Engineer: The target is UniProt O04291, possibly a single domain of it: DANNPAGLLSIAEEALAEFLSKATGTAVDWVQMIGMKPGPDSIGIVAISRNCSGIAARACGLVSLEPMKVAEILKDRPSWLRDCRSVDTLSVIPAGNGGTIELIYTQMYAPTTLAAARDFWTLRYSTCLEDGSYVVCERSLTSATGGPTGPPSSNFVRAEMKPSGFLIRPCDGGGSILHIVDHVDLDAWSVPEVMRPLYESSKILAQKMTVAALRHVRQIAQETSGEVQ

The starting antibody Fv, numbered sequentially along each chain, is: VH: QVQLVQSGAEVKKPGASVKVSCKGSGYTFTAYYMYWVRQAPGQGLEWIGWINPNSGATTYNQKFKDRATMTVDKSISTAYMELSRLRSDDTAVYYCTRSGSESPHYMDVWGQGTLVTVSS VL: DIVMTQSPDSLAVSLGERATINCKSSQSVFYSSNNKNYLTWYQQKPGQPPKLLIYWASTRESGVPDRFSGSGSGTDFTLTISSLQAEDVAVYHCQQYYSLPFTFGQGTKLEIK

Here is the predicted structure of the unmutated complex.
Amino acid sequence: DANNPAGLLSIAEEALAEFLSKATGTAVDWVQMIGMKPGPDSIGIVAISRNCSGIAARACGLVSLEPMKVAEILKDRPSWLRDCRSVDTLSVIPAGNGGTIELIYTQMYAPTTLAAARDFWTLRYSTCLEDGSYVVCERSLTSATGGPTGPPSSNFVRAEMKPSGFLIRPCDGGGSILHIVDHVDLDAWSVPEVMRPLYESSKILAQKMTVAALRHVRQIAQETSGEVQ
Amino acid sequence: QVQLVQSGAEVKKPGASVKVSCKGSGYTFTAYYMYWVRQAPGQGLEWIGWINPNSGATTYNQKFKDRATMTVDKSISTAYMELSRLRSDDTAVYYCTRSGSESPHYMDVWGQGTLVTVSS
Amino acid sequence: DIVMTQSPDSLAVSLGERATINCKSSQSVFYSSNNKNYLTWYQQKPGQPPKLLIYWASTRESGVPDRFSGSGSGTDFTLTISSLQAEDVAVYHCQQYYSLPFTFGQGTKLEIK
């Protein structure tokens, strides 16, 4: 049963597998953004999806904080994502493997005065992998996935997040490699044609989210090290 | 003002079903979760489940999943809870209650309760 | 399931005196990521439905008199009535909303001594 702890763990593990295949594999046809170069302290590789359902963005970069600290920082979405109006964790379920499952209601500010603000009802799974990597992955709960029903959204358009999140790998000598995937499934074909330009701007928003997360973690790392420029 | 008014007391035999109604007024019915909770005589409160009145989607306490059915008729701002295959230990006061205004986690307005007595 | 245990089961307190009701959860209902305790207190007067008093362990619901306060964290929580009034005769319930299923304490009956 998807509504009990074992059912929620099953949803979480399926989301984790799909997220990892996007973050480090070829599950999505990624198009690398020209002009972005890898390197220490630079914004890492950024890519946008091609020919997949919804809109996906991926970023990868080096950060000078330990994986667990990076995970803690990024779970506080309002602190780094300016368009995030609120995050409300409705329930917390221990996964039994030291991981944590959260049921989260998130509200976003409207992108324009002509577009409705979006909200999300999601499951977020945080865990540590055997190699010392931390993962924070998240996906919408819908009638198709099962799981508890979300709050009513009378002033928001319920959006769907496909498996997304952060893979934070430890580096030899300290620090982490941060992989980010943001995958939102806006059903563009059911949207009136006048609303199609909002679909295209969602690609830019997804890209901004991945870059904002990287920049935020790097800023905190600089402040923690006491480096002043 | 926010109010939840429930249907009247019921007496049922074991094996029967009961359907309790709960009409909401004074607020936007579809904007808040509706919860169902029961209280057996001399005992504590027990959560049955919740329903999103806008979508009709439900979440049940596993204890009740195979016997409880929650529905809504949003045209008349009314929620229903049906409990089937009644047993004597289902004798309780059944409450509908609305999610809180500050967060959907807790219950800030309660119906007056409906006593359901199951006896042979 | 998280078991919520209240103590005492019943309590008699003189008018104007302090009443203290305890609630213990079988596992922590504190979430470090948001620094919140997922605990609610309800008041249930004779013949009436429960009424919300306190949420997030210590936040008073609008309209609840200042004499009611909630405290505690993790697994141990307290509801305090600083100066008991006649209308405070009720059964008091704690509830956790940390994990599904939501669960309630067995209730504490408060009476005038």

Analyst: All structures and binding effects discussed here are predicted, not measured.

Engineer: What happens with VH W50Y, S103Y and H105F?

Analyst: Computed binding goes down sharply. Originally, VH W50 rests against target T149 and hydrogen-bonds to its backbone, VH S103 grazes target D88, and VH H105 bonds to the backbone of target T89 and L90. Phenylalanine cannot make histidine's side-chain hydrogen bonds, but the variant has no reliable pose, so the cause is uncertain.

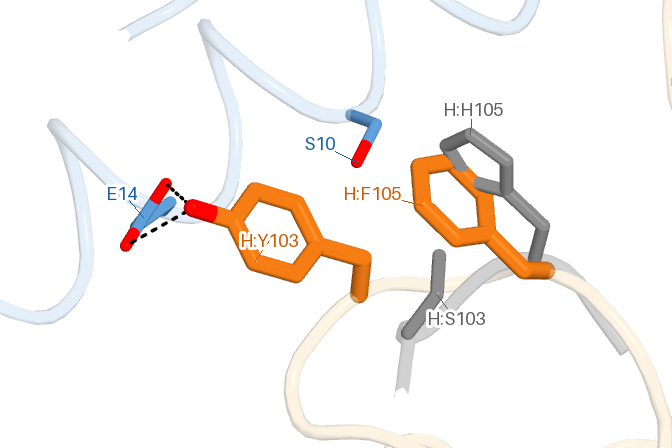
VH S103Y and H105F near target S10 and E14, with the old binder overlaid on the new pose, old side chains gray, new ones orange and target residues blue. Throughout, dashed lines are the polar contacts of just the one model drawn; some don't hold up in repeat predictions, and the text doesn't count them.

Engineer: And VH W50Y and S103Y with VL S33R?

Analyst: That scores far below the start, which remains the reference. VL S33 lies at the edge of target K75, where arginine could bring charge repulsion. Again the placement is unreliable, and no swap can be singled out.

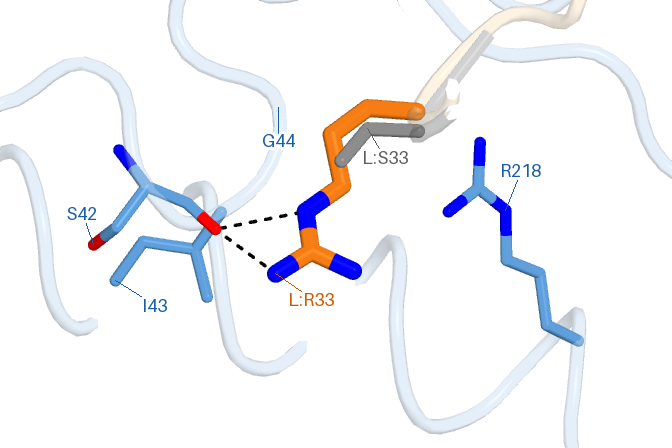
VL S33R with target S42, I43, G44 and R218, the old binder overlaid on the new pose.

Engineer: What about VH W50Y, S103Y and H105Y?

Analyst: The set is predicted to be very harmful. The binder shifts, VH positions 50 and 105 lose their hydrogen bonds, and VH Y103 only brushes target T89. VL S99 also loses its bond to the target V92 backbone. The bulkier CDR-H3 may fit poorly against this strand.

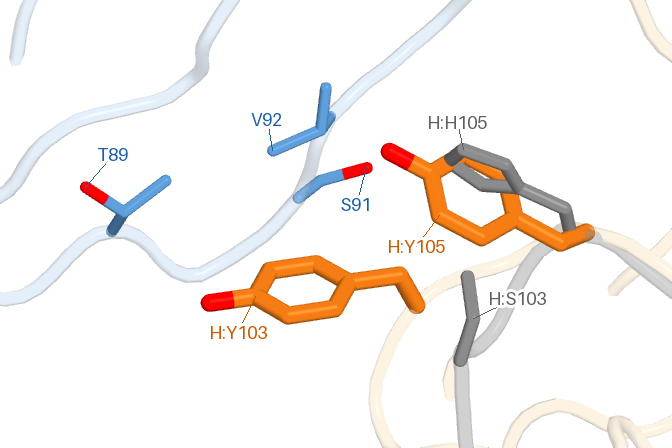
VH H105Y and S103Y with target T89, S91 and V92, the old binder overlaid on the new pose.

Engineer: How do VH A31S, W50Y and A57G fare?

Analyst: Computed binding goes up, and this becomes the reference. VH Y50 keeps tryptophan's packing and backbone hydrogen bond at target T149, so a smaller aromatic donor seems to fit. VH position 31 still skims target P152 and S154, and VH position 57 skims T149. These unchanged contacts don't explain the gain.

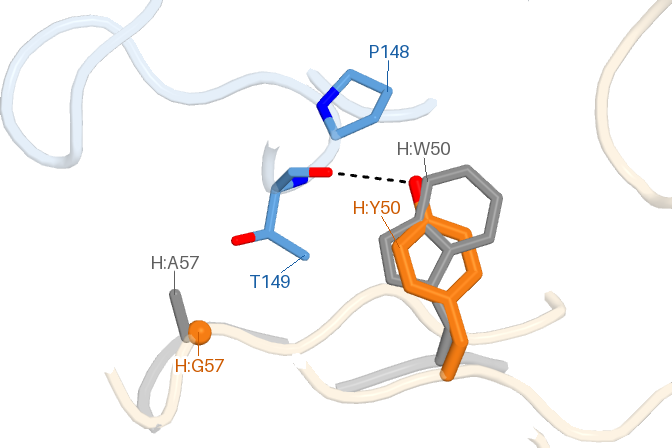
VH W50Y and A57G beside target P148 and T149.

Engineer: Suppose VH S31A and G57A restore the alanines, alongside VH S103Y?

Analyst: The variant scores below the reference. The alanines keep the same faint contacts, while VH position 103 trades serine's hydrogen bond to target D88 for packing against target Y105 and P151. Every variant with this tyrosine has fallen short, which makes it suspect, though it never appears alone.

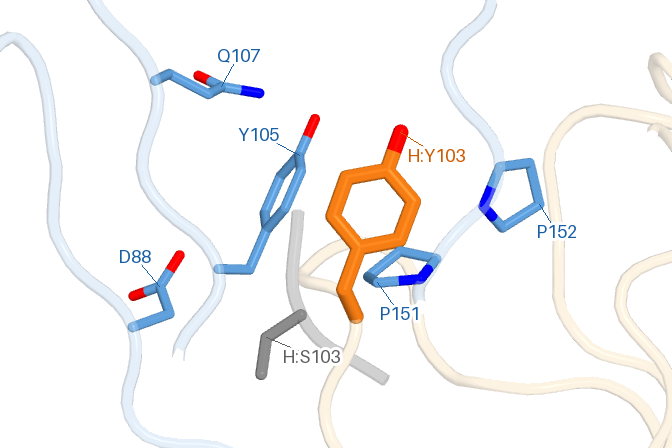
VH S103Y among target D88, Y105, Q107, P151 and P152.

Engineer: What do VL F30L and F102L do?

Analyst: They are predicted to be harmless but bring no gain, so the reference stays. Neither position steadily contacts the target, with either side chain. Elsewhere, VH S31 gains a hydrogen bond to target S154, and VL S99 loses its bond to target V92.

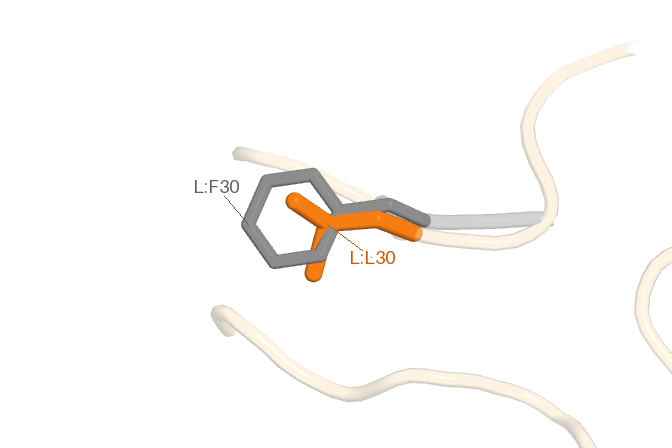
VL F30L, with no target residue near enough to draw.

Engineer: And VH S103K alone?

Analyst: It is predicted to boost binding slightly and is carried forward. Serine's hydrogen bond to target D88 gives way to light contact with target L90 and Y105, and VL Y98 loses a backbone bond to target S91. A positive charge near acidic D88 may compensate, although this model shows no salt bridge.

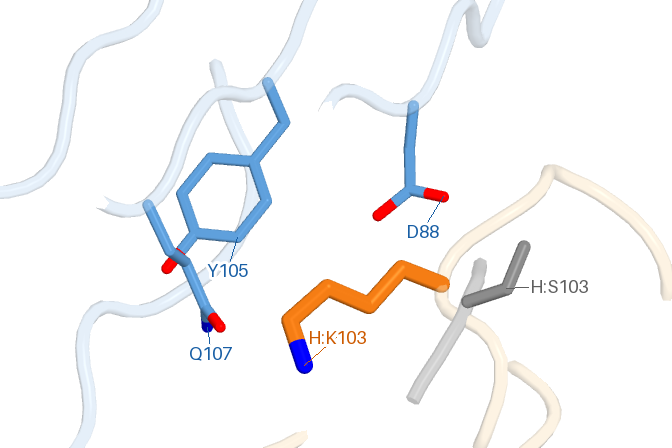
VH S103K with target D88, Y105 and Q107.

Engineer: What about VH S31G with VL F30L and F102L?

Analyst: Computed binding holds level, and the reference stands. Glycine gives up a faint contact with target S154, VL L102 gives up another with target S91, and VL position 30 stays out of contact. VL S99's bond to target V92 disappears again, suggesting it is dispensable.

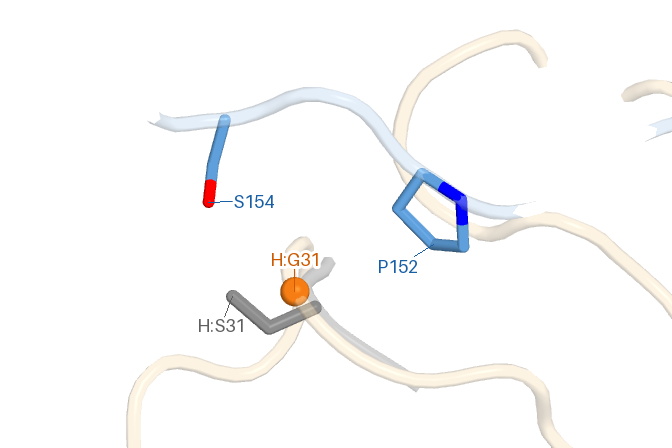
VH S31G near target P152 and S154.

Engineer: How about VH S31D, N54Y and T97A?

Analyst: They score alongside the reference and aren't kept. VH D31 turns a glancing contact with target S154 into a hydrogen bond. VH Y54 lies against target P152, S153 and S154, a loop that asparagine hardly reached, while VH position 97 makes no steady contact either way. Extra contacts need not raise predicted affinity.

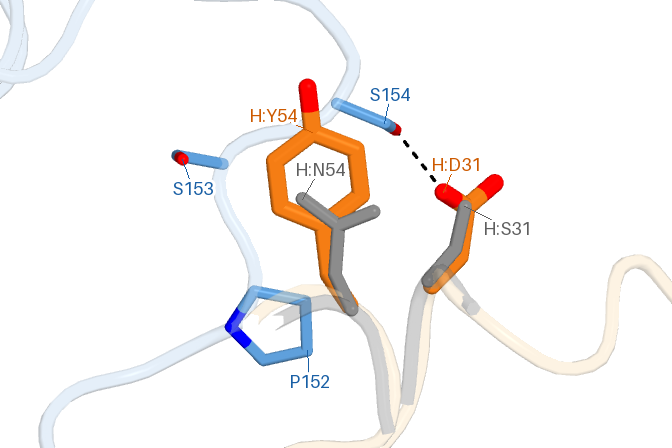
VH N54Y and S31D beside target P152, S153 and S154.

Engineer: And VH S31D and N54Y with VL S99N and F102L?

Analyst: The predicted effect is neutral, leaving the reference in place. VH D31 and Y54 again engage that target loop, VL N99 preserves serine's bond to the target V92 backbone, and VL L102 loses touch with target S91. Packing against target L90 passes from VH H105 to VH Y33, so gains and losses may cancel.

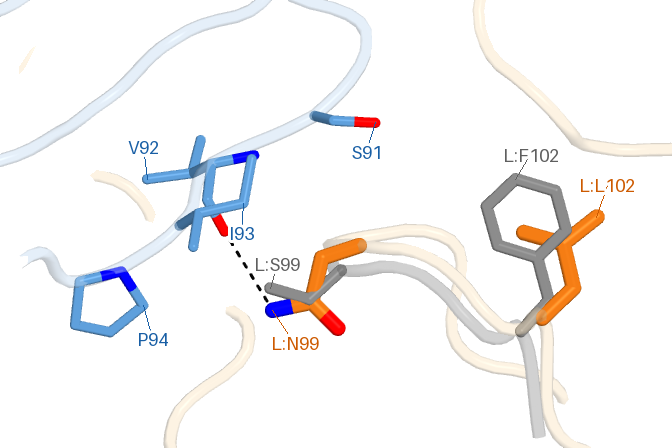
VL S99N and F102L with target S91, V92, I93 and P94.

Engineer: What does VH P104A do by itself?

Analyst: Computed binding barely moves, and the swap isn't adopted. Alanine grazes target L90 just as proline does, so the rigid ring appears unnecessary. New contacts elsewhere, including a hydrogen bond from VH K103 to target S86, bring no evident benefit.

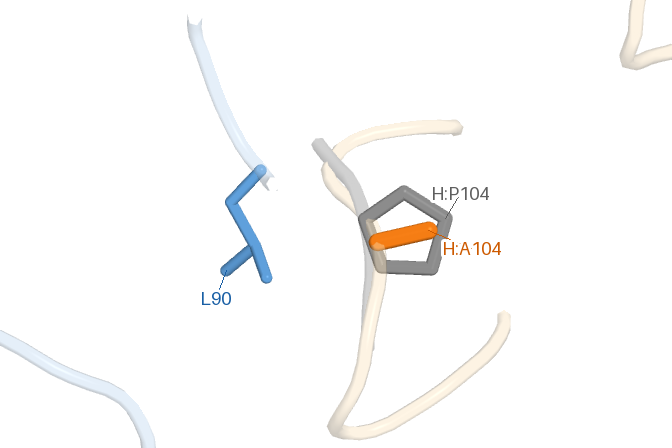
VH P104A next to target L90.

Engineer: And VH N54Y by itself?

Analyst: It scores about even with the reference, which stays. The ring replaces light contact with packing along target P152 to S154, VH N52 gains a bond to the target P151 backbone, and VH K103 forms a salt bridge with target D88. The contacts don't explain why nothing improves.

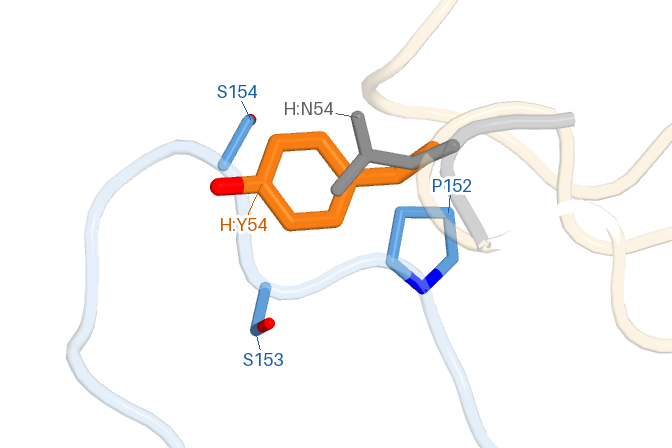
VH N54Y with target P152, S153 and S154.

Engineer: What comes of VH S31D, E102S and P104A with VL S99N?

Analyst: Together they are predicted to be slightly helpful, giving a new reference. VH D31 bonds to target S154, VH A104 still grazes target L90, and VL N99 only brushes target V92 and I93, without serine's hydrogen bond. VH S102 skims target Y105 and P151, whereas glutamate had no steady partner. Removing that negative charge might help neighbouring VH K103, which now bonds to target S86 and rests against D88, but no variant isolates that swap.

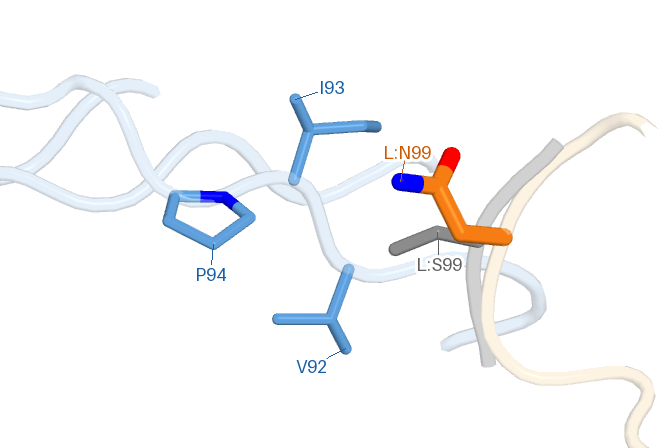
VL S99N beside target V92, I93 and P94.

Engineer: What about VH Y33I?

Analyst: It is predicted to be harmless, with no gain, and isn't kept. Tyrosine contacts target L90 and T149 to P151, hydrogen-bonding to the T149 and G150 backbone. Isoleucine, lacking the ring and hydroxyl, retains only P151, and VH K103 loses contact with target Y105 and Q107. Why these losses cost so little is unclear.

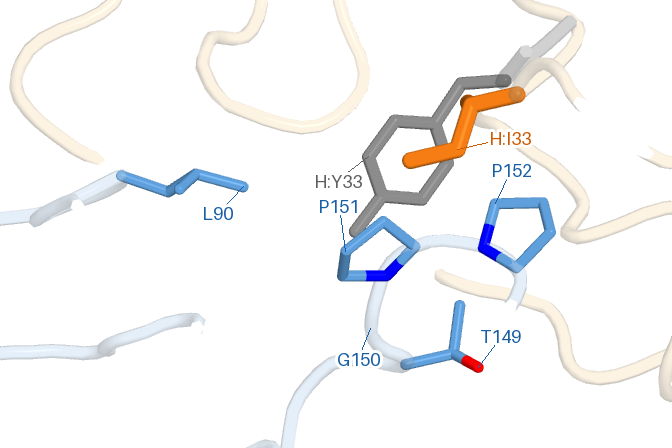
VH Y33I among target L90, T149, G150, P151 and P152.

Engineer: Which design is best overall?

Analyst: The one carrying VH A31D, W50Y, A57G, E102S, S103K and P104A with VL S99N. Its computed binding is far above the start's, with a confidently modelled interface: VH: QVQLVQSGAEVKKPGASVKVSCKGSGYTFTDYYMYWVRQAPGQGLEWIGYINPNSGGTTYNQKFKDRATMTVDKSISTAYMELSRLRSDDTAVYYCTRSGSSKAHYMDVWGQGTLVTVSS VL: DIVMTQSPDSLAVSLGERATINCKSSQSVFYSSNNKNYLTWYQQKPGQPPKLLIYWASTRESGVPDRFSGSGSGTDFTLTISSLQAEDVAVYHCQQYYNLPFTFGQGTKLEIK

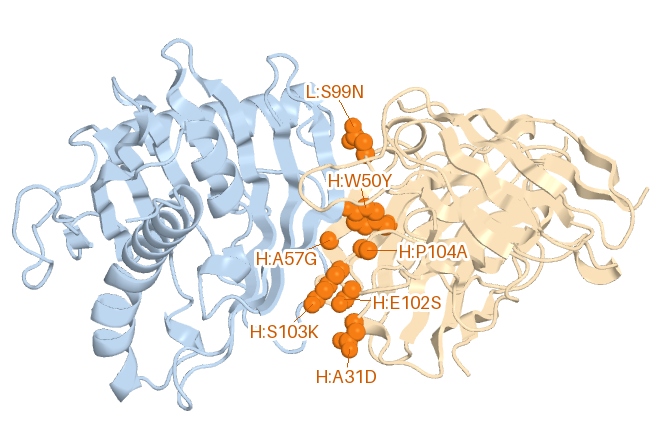
The whole final complex, with the target pale blue, the binder pale orange and side chains that differ from the start as orange spheres.

Engineer: What does this target want from a binder?

Analyst: The predictions favor side chains that both pack and hydrogen-bond to the backbone along the target's P148 to P152 loop: VH Y50, N52, T59 and Y33, though the last tolerates isoleucine. Along the target's T89 to V92 strand they favor keeping the polar aromatics VH H105 and VL Y31, Y38 and Y98, although those tyrosines are never varied. Lysine at VH 103, near target D88, has a slight predicted advantage.

VH 31, 54 and 104 and VL 30, 99 and 102 look permissive. The predictions argue against combinations with tyrosine at VH 103, especially alongside phenylalanine or tyrosine at VH 105, or arginine at VL 33.